Mutating a minibinder against a radical SAM protein

The target is a radical SAM protein, or possibly one domain of it, with the sequence: MLIKGVTDEDFVNYRVPSMFIATNECTFKCDHDAGEAVCQNSSLPKMKTYNVKIDDLVKRYLSNDITHAVVFGGLEPFDQYIDIYDFISVLRYQYECLDPVVIYTGYNKNEIDGKISFMASMPNIIVKFGRFIPGHEKHFDEVLGVNLASDNQYAEQIS

The starting minibinder is: FEKVIVFFPEDTPPSEKKKILRVLAKILEQLGGDPGLTPEEVVERFLNYVEFLQKFYPFEVELIN

All structures and outcomes described here are computed, and none has been measured experimentally.

The first step applies V23M+Q30V+E41D to the starting design, which serves as the template, the best design so far. Binder Val23 packs against target Phe11 and Ile66, binder Gln30 touches Phe11 and hydrogen-bonds to the target backbone at Glu9 and Phe11, and binder Glu41 pairs with target Lys138 and Asn147. The mutations are expected to reduce affinity greatly, and no reliable pose emerges. Valine cannot replace the glutamine's side-chain hydrogen bonds, and aspartate may fall short of the lysine.

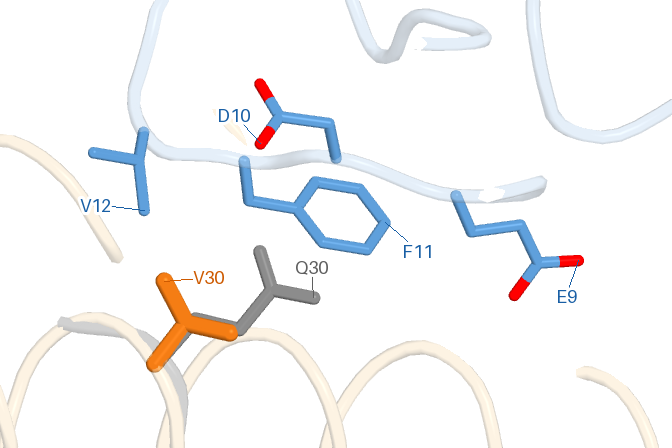
Q30V overlaid on the template's pose near target Glu9, Asp10, Phe11 and Val12, with the old side chain gray, the new one orange and target residues blue. Only one of the repeated predictions is pictured each time, with dashes for its possible hydrogen bonds; the discussion ignores those that don't recur across predictions.

K19P+L53Q changes binder Lys19, which forms a salt bridge with target Asp65 and rests on Ile66, and binder Leu53, which only grazes Ile66. A large reduction in affinity is expected. The variant cannot be placed with confidence, perhaps because proline both removes the charge and disrupts the first helix.

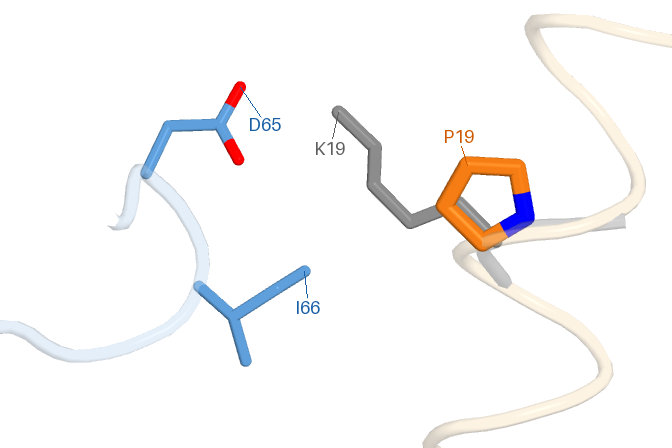
K19P overlaid on the template's pose beside target Asp65 and Ile66.

K19M+K26R+I27V alters the same lysine along with binder Lys26, which pairs with target Glu9, and binder Ile27; both of these lie against target Phe11. Affinity is expected to fall sharply. The binder's Arg26 and Val27 preserve the old contacts, and its Met19 still meets target Ile66. Target Asp65, however, loses its salt bridge and its hydrogen bond from binder Tyr57, so leaving this acid without a charged partner may be part of the cost.

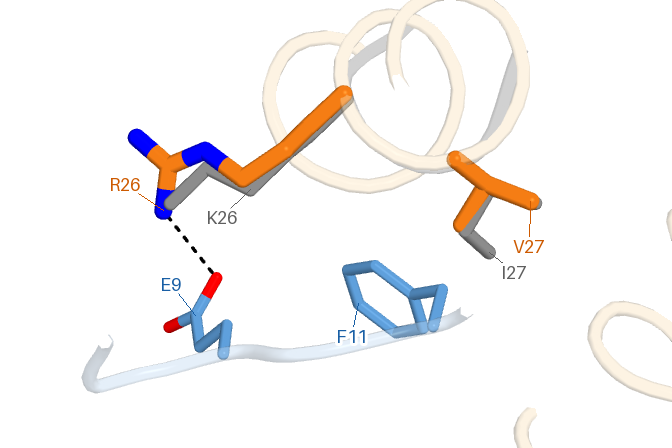
K26R+I27V with target Glu9 and Phe11.

R45M+F52M acts on the second helix, where binder Arg45 hydrogen-bonds to the backbone of target Phe11 and packs on Val146, and binder Phe52 covers target Val16, Pro17 and His68. This pair is expected to reduce affinity greatly. Binder Met45 retains only the Val146 contact, Met52 only Pro17, and Tyr49 loses touch with target Val16. Methionine apparently replaces neither the arginine's hydrogen-bond donors nor the ring's broad face.

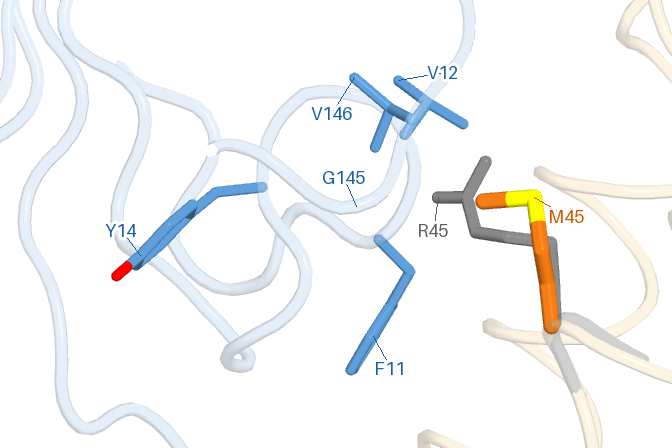
R45M with target Phe11, Val12, Tyr14, Gly145 and Val146.

In K19Y+D34E, the mutations replace the binder's lysine at target Asp65 and Ile66 and its Asp34, a loop residue that brushes target Val12. The expected result is much lower affinity. Binder Glu34 now packs on Val12 and Tyr19 on Ile66, but Asp65 again loses both the salt bridge and the bond from binder Tyr57. Nonpolar contact seems a poor substitute for that ion pair.

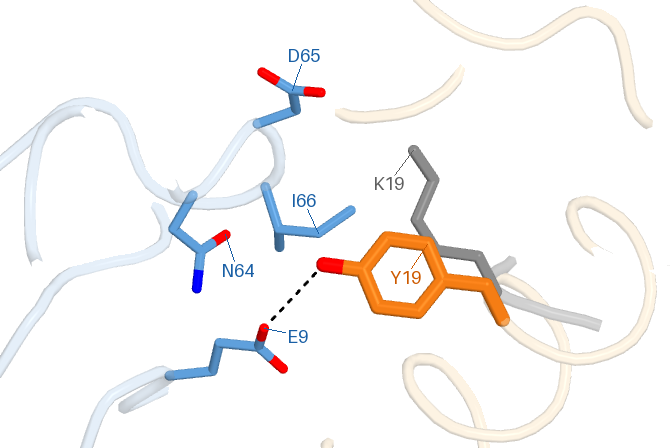
K19Y with target Glu9, Asn64, Asp65 and Ile66.

V23E+F52V exchanges two hydrophobic binder residues, Val23 against target Phe11 and Ile66, and Phe52 against target Val16, Pro17 and His68. Together they are expected to reduce affinity severely, and the model finds no dependable pose. A carboxylate is probably costly to bury between nonpolar side chains, while valine offers far less surface than phenylalanine.

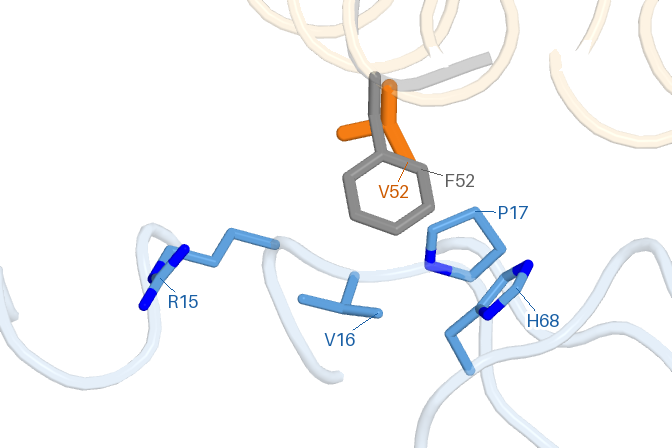
F52V overlaid on the template's pose near target Arg15, Val16, Pro17 and His68.

K19R+L37V substitutes the binder lysine paired with target Asp65 and the binder's loop residue Leu37, which lightly touches target Lys138 and Asn147. Affinity is expected to be reduced. Binder Arg19 keeps the salt bridge and the Ile66 contact and adds a hydrogen bond to target Asn64, while binder Arg45 gains one to the backbone of target Val12. Binder Val37 makes no steady contact. The shorter loop residue could be responsible, but the contacts give no clear explanation.

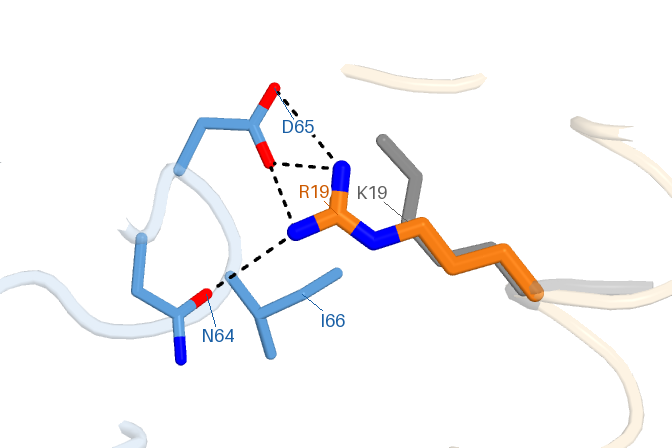
K19R with target Asn64, Asp65 and Ile66.

L31M+F56P involves binder Leu31, at the fringe of target Phe11, and binder Phe56, which lies on target His68. A steep drop in affinity is expected. Neither new residue holds a contact, and the pose shifts. The binder's Arg22, Gln30 and Leu37 find new partners, but its Lys19 leaves target Ile66, and its Gly36 and Tyr49 lose hydrogen bonds to target Lys138 and Phe11. Proline may distort the end of the second helix as well as uncover His68.

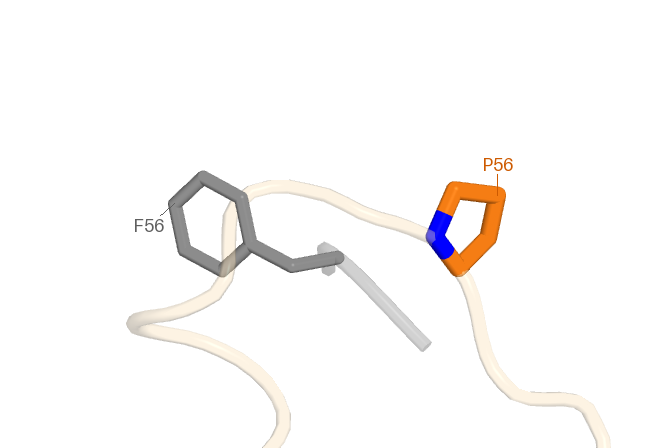
F56P, with the old binder overlaid on the new pose and no target residue close enough to draw.

F52P+Y57I replaces the binder's ring over target Val16, Pro17 and His68, and its Tyr57, which hydrogen-bonds to the side chain and backbone of target Asp65 and packs on Ile66. The step is expected to reduce affinity greatly. No trustworthy pose is found, plausibly because two aromatic surfaces disappear and a proline interrupts the helix.

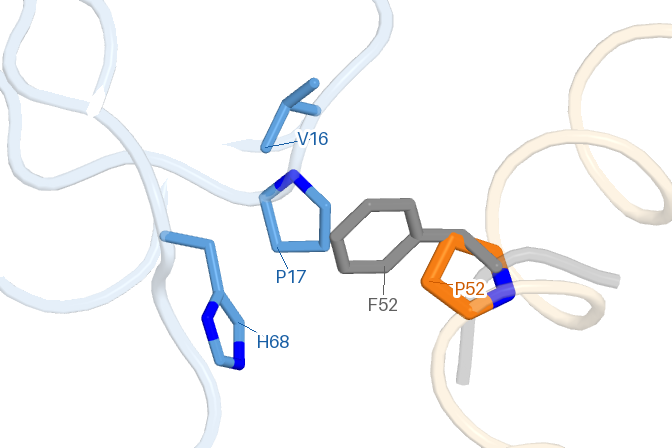
F52P overlaid on the template's pose near target Val16, Pro17 and His68.

Y49H+Y57F changes that same tyrosine and binder Tyr49, which hydrogen-bonds to the target backbone at Phe11 and Tyr14 and packs on Phe11, Arg15, Val16 and Pro17. These mutations are expected to enhance affinity, and the variant becomes the template. Binder His49 keeps the Phe11 bond and most of the packing, and binder Phe57 rests on Asp65 and Ile66 without hydrogen bonds. Binder Arg45 adds a bond to the backbone of target Val12, while binder Gln30 stops packing on Phe11. The smaller polar ring may fit this target loop more comfortably, and the hydroxyl at position 57 appears dispensable, although neither mutation can be credited alone.

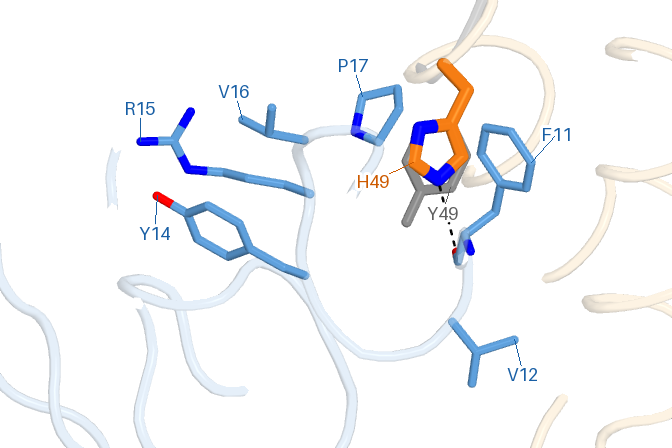
Y49H with target Phe11, Val12, Tyr14, Arg15, Val16 and Pro17.

L21R+G33A+E51R changes binder residues that have no steady contact with the target. Enhanced affinity is expected, and all three mutations are carried forward. The new residues also stay clear of the target, so contacts do not explain the gain. Alanine may steady the helix better than glycine, and the added positive charge could play a part.

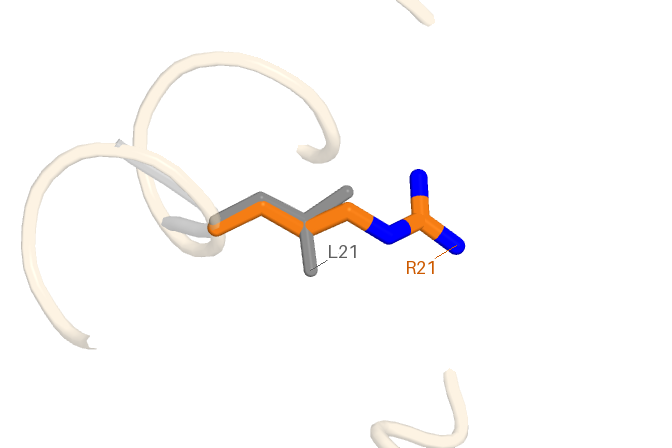
L21R, with no target residue close enough to draw.

R45M+H49M replaces binder Arg45, bonded to the backbone of target Phe11 and Val12 and resting on Val146, and binder His49, bonded to Phe11 and packed on the target loop. The pair is expected to reduce affinity. Binder Met49 still packs on target Phe11, Arg15 and Pro17, but Met45 only skims the surface, and neither forms hydrogen bonds. The exposed backbone of this loop seems to need polar partners.

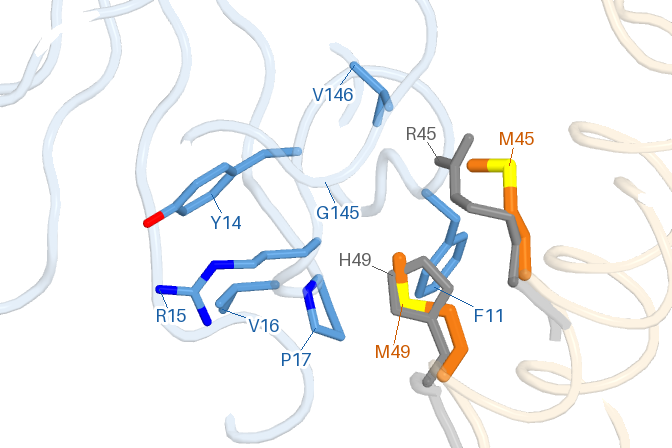
R45M+H49M with target Phe11, Tyr14, Arg15, Val16, Pro17, Gly145 and Val146.

L37Y+F56L+F57P affects binder Leu37, which grazes target Asn147, and the binder's Phe56 and Phe57, which cover target His68, Asp65 and Ile66. Affinity is expected to decline greatly, with no convincing pose. Losing both neighboring rings probably loosens this end of the interface, though the bulky tyrosine could also interfere.

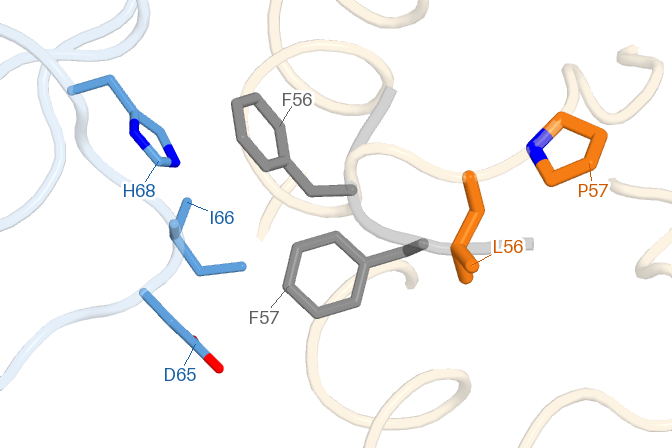
F56L+F57P overlaid on the template's pose near target Asp65, Ile66 and His68.

L24A+P58A alters a binder helix residue and a binder loop residue, neither in steady contact with the target. The step is expected to enhance affinity and supplies the new template. The alanines make no steady contacts themselves, but binder Leu31 now packs on target Val12, binder His49 bonds to the backbone of target Arg15, and binder Leu53 meets target Pro17. A small rearrangement within the binder may let its helices settle against the target.

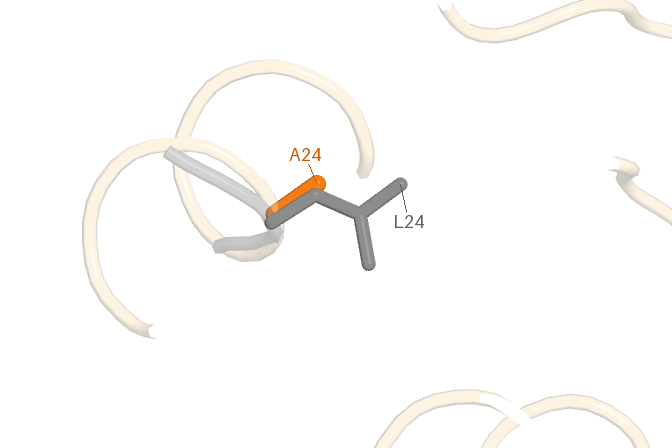
L24A, with no target residue close enough to draw.

R22Y+F52Q mutates binder Arg22, in glancing contact with target Glu9, and binder Phe52, over target Val16, Pro17 and His68. Reduced affinity is expected. Binder Tyr22 has no steady partner, and Gln52 reaches only Pro17. Binder Leu31 leaves target Val12, and binder His49 loses its bond to target Arg15 and its packing on Val16. As with methionine, a narrow side chain at position 52 seems unable to cover the patch or support its neighbor.

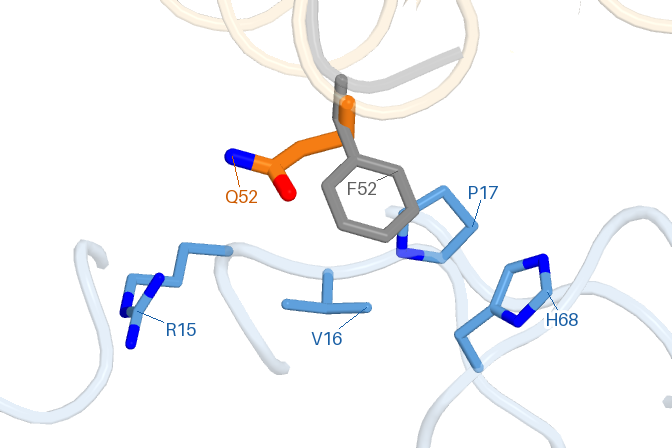
F52Q with target Arg15, Val16, Pro17 and His68.

E41K+L53E+F56Y changes binder Glu41, paired with target Lys138 and Asn147, binder Leu53 on target Pro17, and binder Phe56 on target His68. The combination is expected to reduce affinity substantially and yields no reliable pose. Likely causes are a lysine facing another lysine and an acid placed against nonpolar surface.

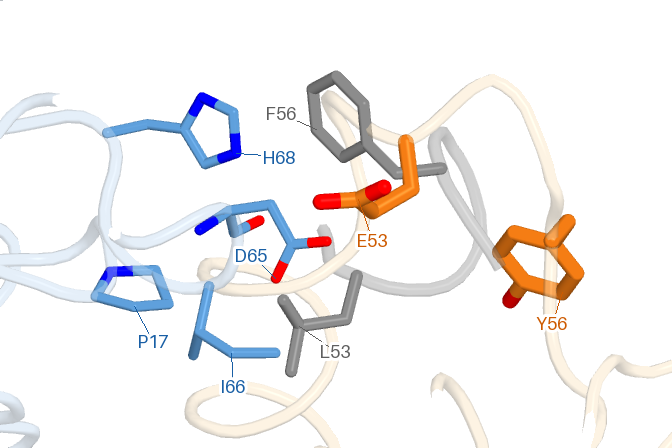
L53E+F56Y overlaid on the template's pose near target Pro17, Asp65, Ile66 and His68.

I20Q+I27Y replaces binder Ile20, at the edge of target Ile66, and binder Ile27, against target Phe11. A large loss of affinity is expected, and the pose is uncertain. Tyrosine may crowd Phe11, while glutamine may weaken the binder's hydrophobic packing.

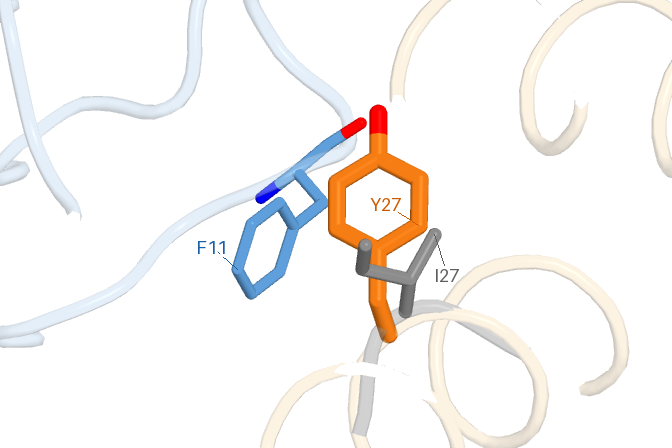
I27Y overlaid on the template's pose beside target Phe11.

The best design combines L21R+L24A+G33A+Y49H+E51R+Y57F+P58A. It has a confidently modelled interface and is expected to bind far more strongly than the starting design. Its sequence is: FEKVIVFFPEDTPPSEKKKIRRVAAKILEQLGADPGLTPEEVVERFLNHVRFLQKFFAFEVELIN

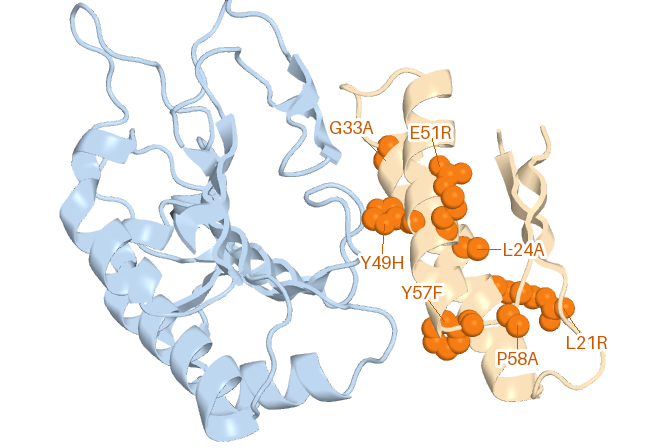
The final complex, with the target pale blue, the binder pale orange and the side chains that differ from the start as orange spheres.

For this target, the predictions favor aliphatic side chains at binder positions 23 and 27 against target Phe11, leucines at 31 and 53 against target Val12 and Pro17, and phenylalanines at 52, 56 and 57 across the target's Val16, Pro17, His68 and Ile66. They favor hydrogen bonds from the binder's Gln30, Arg45 and His49 to the target backbone between Glu9 and Arg15. Charges are best kept complementary, with binder Lys19, Lys26 and Glu41 facing target Asp65, Glu9 and Lys138. Because mutations always come in groups, these individual preferences remain inferences. The predictions argue against introducing prolines into the helices, placing acids on nonpolar patches, reversing paired charges and replacing the interface rings with nonaromatic side chains, while suggesting that positions outside the interface are worth exploring.